Student: The target is ribonuclease III from Planctomycetota, possibly a single domain of it: MDAKWLLQVVARRAFGDTPRYFVLDELGPDHCKCFKAAAQLGDKRFPAAWGTSKADVEQKAAKNALAHIYGDPIPYPAE

The starting nanobody, numbered sequentially, is: QVQLQESGGGLVQAGGSLRLSCAASGSGFGINVMGWYRQAPGKQRELLASIVGVDITNYADSVKDRFTISRDNAKNTVYLQINSLKPEDTAVYYCNSFILTLDRRQYDYWGQGTQVTVSS

In silico complex, binder last:
Amino acid sequence: MDAKWLLQVVARRAFGDTPRYFVLDELGPDHCKCFKAAAQLGDKRFPAAWGTSKADVEQKAAKNALAHIYGDPIPYPAE
Amino acid sequence: QVQLQESGGGLVQAGGSLRLSCAASGSGFGINVMGWYRQAPGKQRELLASIVGVDITNYADSVKDRFTISRDNAKNTVYLQINSLKPEDTAVYYCNSFILTLDRRQYDYWGQGTQVTVSS
């Protein structure tokens, strides 16, 4: 199940909005960067994740957001 | 299949309050978002409030200071407390249950609506 797709459906129905993803930090050399990003709905920012590409980190951030909404443990903590 | 029954509407003076209830019965499998909508004559149906997950709520800007959505999972019932009512709040109020199944199907279930009429 694509987490970004699932979060988008939930966001539209629960919040009337579309999730946006913000890169918050980068780490490593230019050819081997990791990205820290979080999903955001309006003014609500969900727990951030680290990933090895922008596509990877956005999926992990979406999984974190869904876990937060449903009260589950955050699967990809950034701390 | 989910069936929804709204109640608690009626005639109330401006400044008054009502508590609307939405009793759900039947079964739906998947992710569920519950919402309250209203529709005034000649206008489109508008989302007022929603509740999802661990009671995470959202409100339309026009009502966020006056309306409160809540639910009682033991009674399978969702509530809308509507305070400081104005004549402009006169409408039919609808409960909605949205279900997203594991096989990516999306279903909307609607109640019959309950009339709220606010007099000056």

Tutor: All structures and binding changes here are computed, and none is confirmed by measurement.

Student: The binder's S50, in CDR2, rests on target A14 and hydrogen-bonds to its backbone. Is S50T favourable or unfavourable for binding?

Tutor: Favourable, by prediction, so it becomes the best design so far. Threonine keeps both interactions, and its extra methyl may fit a little more snugly.

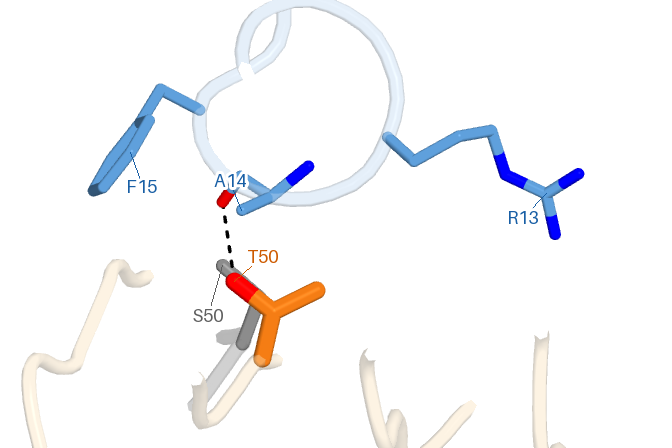
S50T near R13, A14 and F15, with the old side chain gray, the new one orange and target residues blue. Dashes in these pictures mark polar contacts in a single prediction; some don't hold up in repeat predictions, and the text doesn't count them.

Student: If we introduce L100D, where CDR3's leucine lies against target W5, L6 and V9, should we expect improvement?

Tutor: No, expect a decline. Aspartate still meets L6 and V9 but loses W5. A charge probably suits this greasy patch poorly.

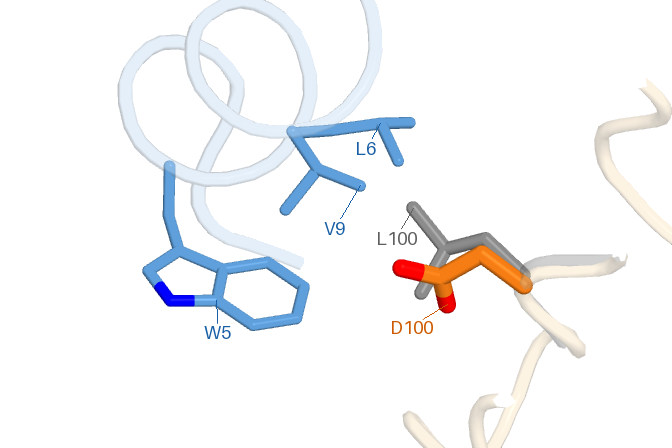
L100D beside target W5, L6 and V9.

Student: CDR1's V33 touches target R13 and A14, and CDR2's I56 touches F15 and I69. If I introduce V33M+I56T, does binding go down?

Tutor: Yes, predicted binding drops sharply. Methionine trades A14 for V10, threonine loses I69, and binder V52 leaves A14. Either replacement could be responsible.

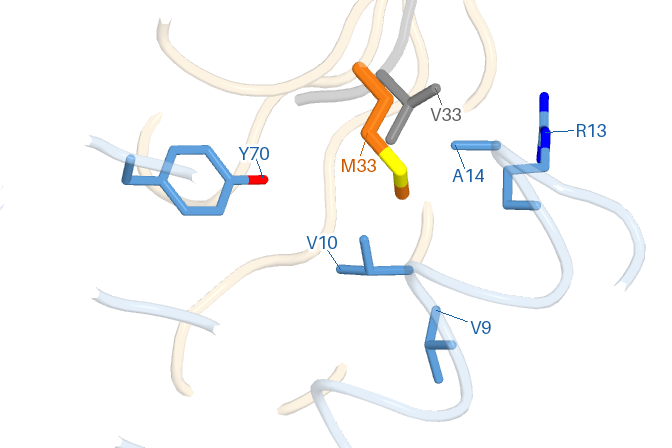
V33M among target V9, V10, R13, A14 and Y70.

Student: CDR2's G53 only grazes target I69 and Y70. How does G53P fare?

Tutor: It is predicted to be unfavourable. Proline reaches Y70, but binder V54 loses its backbone hydrogen bond to I69, and V33 and V52 lose some packing. The rigid ring may distort the loop.

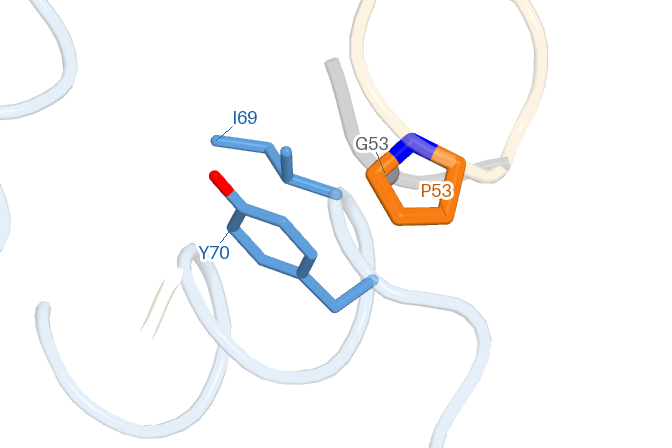
G53P beside target I69 and Y70.

Student: CDR1's F29 has no lasting contact with the target. Should we expect F29S to help?

Tutor: Yes, improvement is expected, and it is carried forward. Serine merely brushes Y70, but binder I56 gains target F46, and N58 hydrogen-bonds to A14's backbone. Meanwhile I31 and V52 leave Y70, and V52 leaves A14. The benefit seems indirect, perhaps a resettling of the loops.

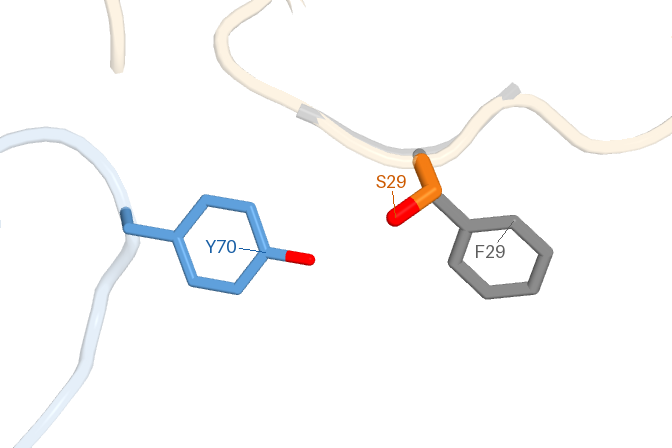
F29S near target Y70, with the old binder laid onto the new pose.

Student: CDR3's L102 just skims target L6. Does binding go down with L102P?

Tutor: Yes, it drops in the prediction. Proline skims M1 instead, and binder I31 regains Y70. These contacts don't explain the decline.

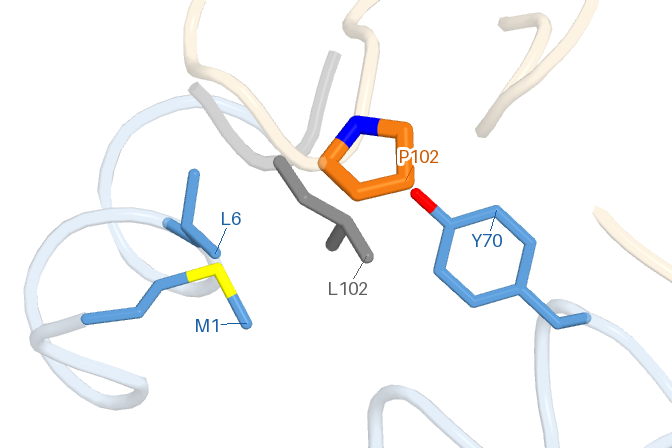
L102P with target M1, L6 and Y70.

Student: Is V33M alone favourable, replacing the valine against target R13 and A14?

Tutor: It is computed to be strongly unfavourable. Methionine keeps both partners and adds V10, while binder V54 bonds to I69's backbone. Despite those gains, the longer side chain may crowd a spot suited to valine.

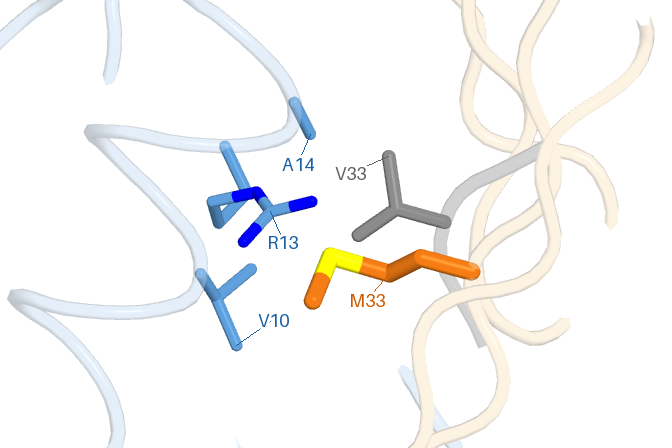
V33M against target V10, R13 and A14.

Student: With F29S in place, binder G53 grazes only target I69. Should we expect G53P to help here?

Tutor: No, expect a large decline. Proline meets Y70 and binder L100 gains W5, but V33 loses R13 and I56 loses F46. Again, proline probably forces an awkward loop shape.

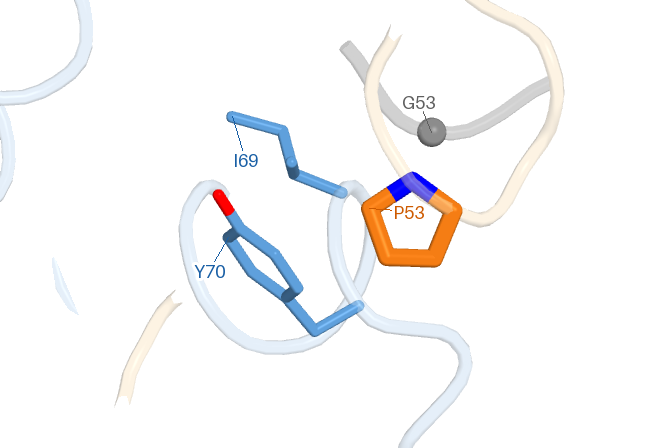
G53P near target I69 and Y70.

Student: If I introduce L102G, removing the leucine that skims target L6, does binding fall?

Tutor: Yes, it is predicted to fall. Glycine makes no stable contact. Binder I31 and V52 return to Y70, and V52 to A14, while I56 loses F46 and N58 its bond to A14. Leucine may help shape CDR3.

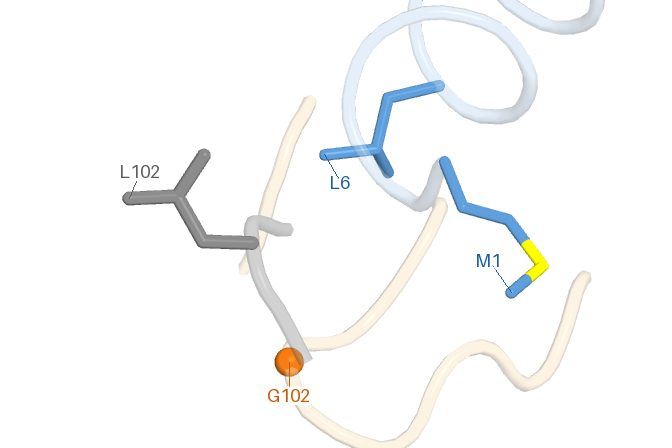
L102G near target M1 and L6.

Student: CDR3's D108 forms a salt bridge with target R13. Is D108N favourable or unfavourable?

Tutor: Neither; the prediction looks neutral, so it is not adopted. Asparagine hydrogen-bonds to R13, suggesting that a polar partner suffices without the charge.

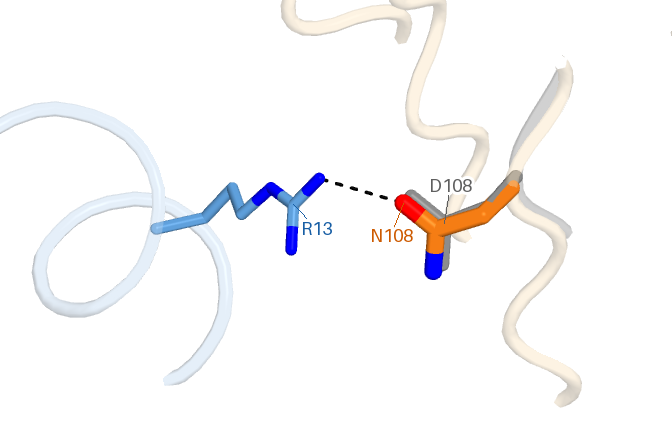
D108N facing target R13.

Student: Binder L100 now sits on target L6 and V9. Would L100V improve things?

Tutor: No, expect no meaningful change, and leucine stays. Valine touches W5, L6 and V9, while binder I31 gains Y70 and L102 gains M1. Given aspartate's result, being hydrophobic seems to matter more than exact size.

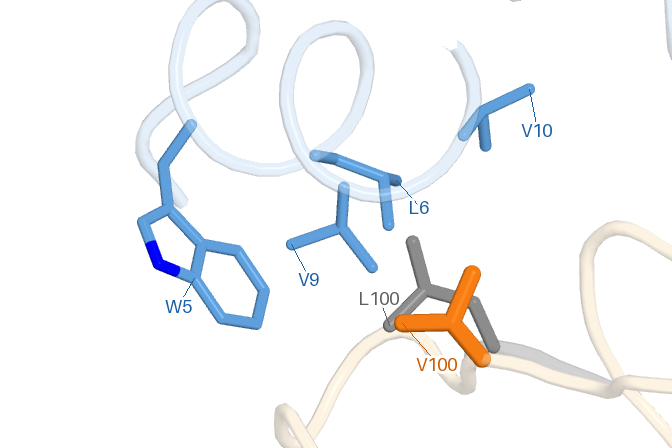
L100V beside target W5, L6, V9 and V10.

Student: CDR3's R104 lies on target W5 and salt-bridges to D2. Does binding go down with R104Q?

Tutor: No, predicted binding holds steady, and arginine stays. Glutamine keeps W5 but loses the bridge, which apparently contributes little.

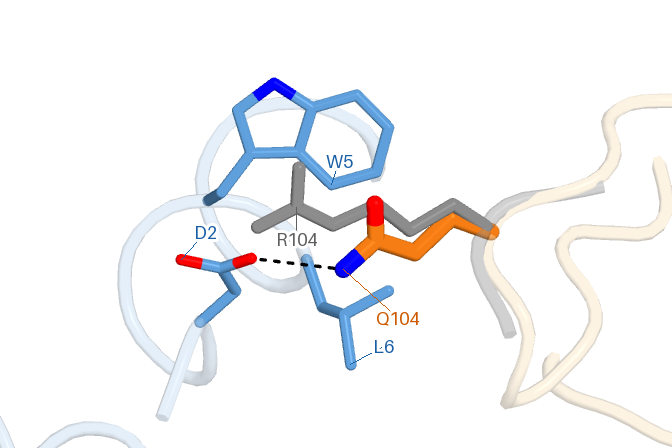
R104Q near target D2, W5 and L6.

Student: Binder T50 touches target A14 and bonds to its backbone. Is the reversal T50S favourable or unfavourable?

Tutor: Neither; it is modelled as neutral, and threonine stays. Serine makes the same contacts. The methyl's earlier advantage doesn't show in this background, so the shared hydroxyl is probably what counts.

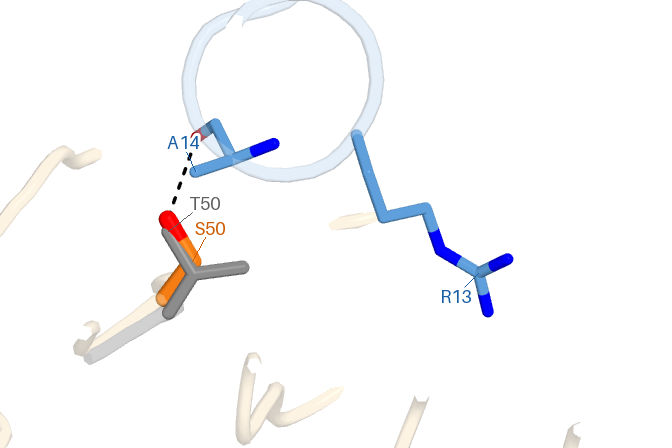
T50S beside target R13 and A14.

Student: CDR2's D55 only brushes target K44, as L102 does L6. Should we expect improvement from D55R+L102A?

Tutor: No, expect a steep decline. Arginine brushes H68, alanine brushes M1, and binder I31 regains Y70. A positive charge near K44 may be unwelcome, but the other L102 replacements also hurt, so the blame is unclear.

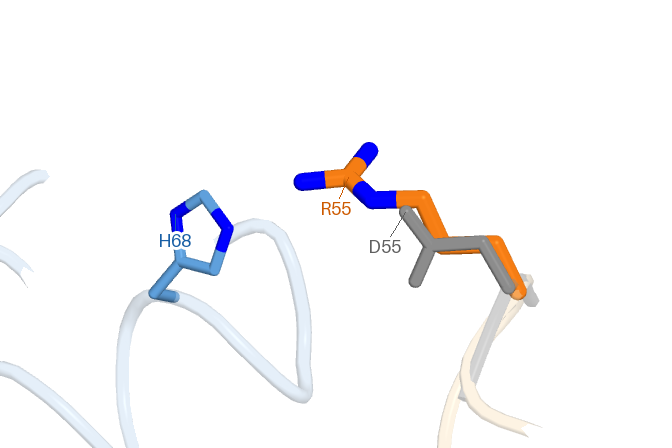
D55R near target H68, with the old binder laid onto the new pose.

Student: Binder T50 and N58 bond to target A14's backbone, N58 also touches F15, I56 contacts F15, K44 and F46, and CDR3's N96 bonds to R13. Does binding go down with T50H+I56K+N58P+N96I?

Tutor: Yes, predicted binding plummets, and the binder cannot be placed reliably. Disturbing those hydrogen bonds while putting a charge by hydrophobic residues is plausibly too much, though no replacement can be singled out.

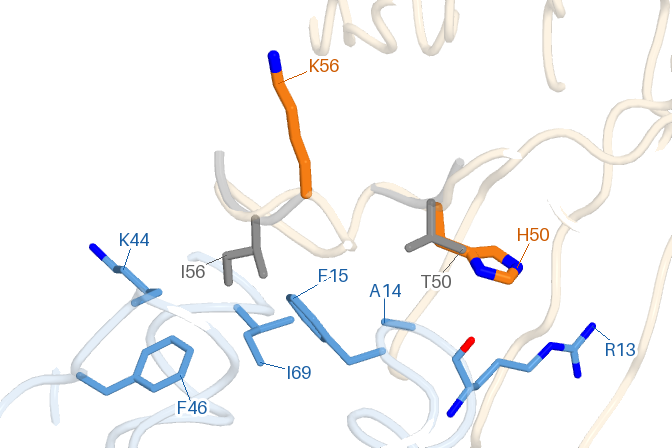
I56K and T50H near target R13, A14, F15, K44, F46 and I69, with the variant laid onto the earlier design's pose.

Student: Is N58Y+L102E favourable? CDR2's N58 holds target A14's backbone and touches F15, while L102 skims L6.

Tutor: It is predicted to be very unfavourable. Tyrosine keeps F15 but loses the hydrogen bond, and glutamate finds no steady partner. Binder I31, V52 and V54 gain contacts at I69 or Y70, while V33 loses R13 and I56 loses F46. Either replacement may contribute.

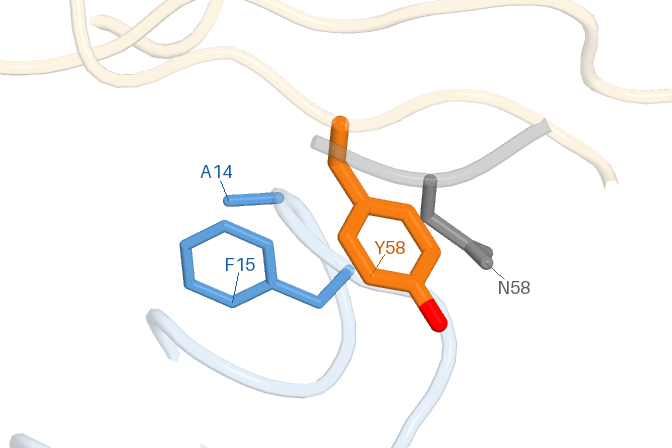
N58Y beside target A14 and F15.

Student: CDR1's G28 has no stable contact, CDR3's T101 grazes target L6, R104 engages D2 and W5, and D108 pairs with R13. Should we expect G28I+T101Q+R104G+D108N to help?

Tutor: Yes, improvement is expected, making this the best design so far. I28 still has no partner, Q101 grazes L6, G104 brushes M1, W5 and L6, and N108 hydrogen-bonds to R13. Binder I31 gains I69. Both salt bridges seem dispensable, but the gain's source is unclear; D108N alone looks neutral.

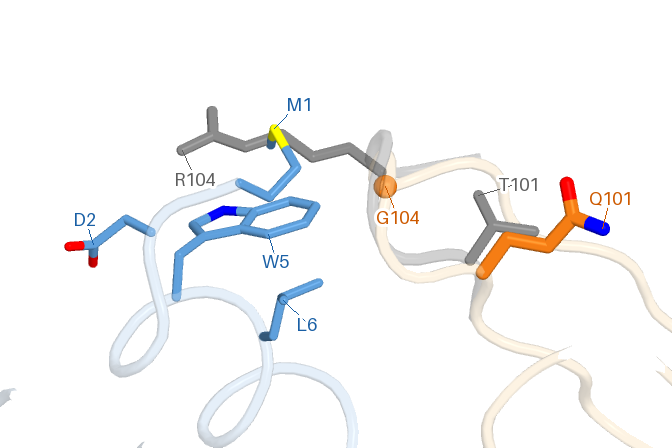
R104G and T101Q near target M1, D2, W5 and L6.

Student: CDR3's F98 lies against target V9 and R13. If I introduce F98L, does binding drop?

Tutor: Yes, drastically in the prediction, with no trustworthy binding position left. The flat ring probably covers V9 and the arginine side chain in a way leucine cannot.

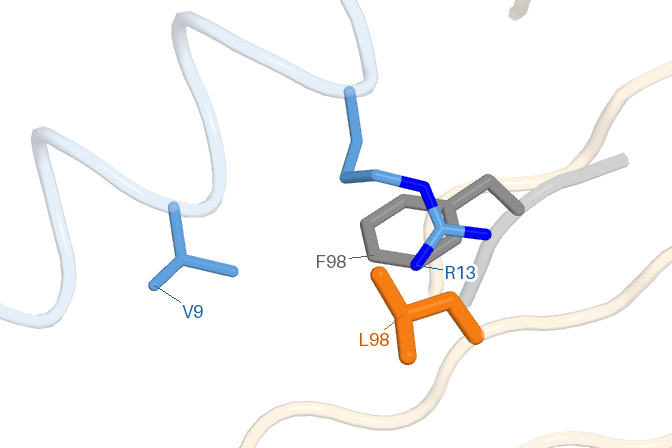
F98L beside target V9 and R13.

Student: Binder G53 grazes target I69, and I56 contacts F15, K44 and F46. Is G53I+I56V favourable or unfavourable?

Tutor: Favourable, as computed, and both are kept. I53 packs against I69, while V56 retains F15 and K44 but loses F46. Binder V52 gains V10 and I69, and D55 settles against K44. Better hydrophobic packing is a likely reason, though neither replacement is tested alone. Evidently position 53 need not be glycine.

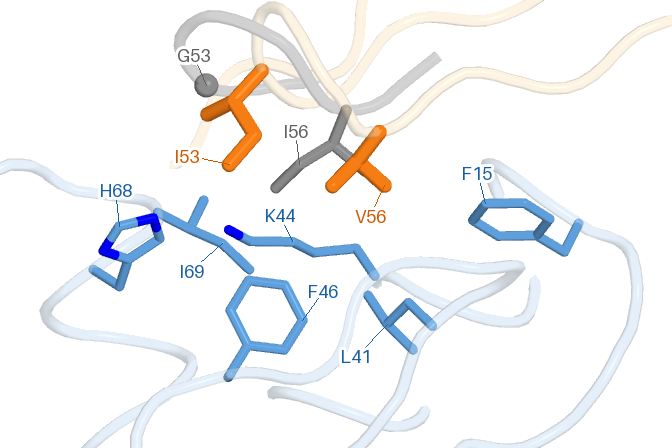
I56V and G53I among target F15, L41, K44, F46, H68 and I69.

Student: Which design is best overall?

Tutor: That last one, predicted to bind far better than the start, with a confidently modelled interface. It carries G28I+F29S+S50T+G53I+I56V+T101Q+R104G+D108N: QVQLQESGGGLVQAGGSLRLSCAASGSISGINVMGWYRQAPGKQRELLATIVIVDVTNYADSVKDRFTISRDNAKNTVYLQINSLKPEDTAVYYCNSFILQLDGRQYNYWGQGTQVTVSS

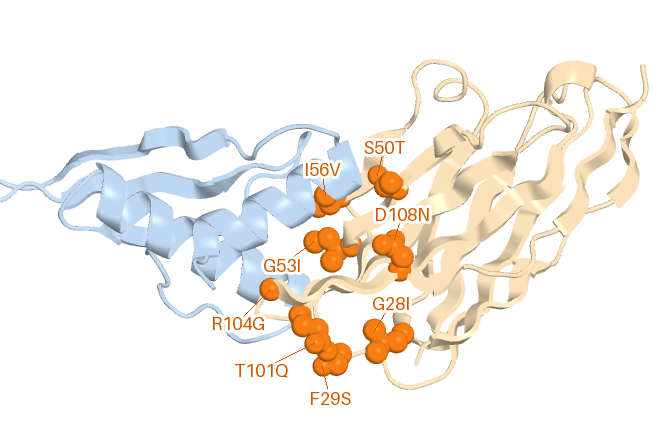
The final complex, with the target pale blue, the binder pale orange and side chains that differ from the start as orange spheres.

Student: So what does this target want from a binder?

Tutor: The predictions favour hydrophobic cover on its helices, with polar partners for R13 and A14's backbone. Target R13 takes hydrogen bonds from binder N96, N108 and framework Y37, and is flanked by aromatic F98 and compact V33. A14's backbone suits a small hydroxyl side chain at binder position 50 and asparagine at 58.

Around these, leucine or valine at binder position 100 covers target L6 and V9. Binder I31 and V52 cover V10 and I69, with I53 also on I69. V56 lies on F15 and K44, and D55 forms a salt bridge with K44. The models also prefer serine to phenylalanine at 29, and do not need charges at 104 or 108.

They disfavour methionine at 33, proline at 53, leucine at 98, aspartate at 100, and every tested substitute for L102, although that leucine hardly meets the target.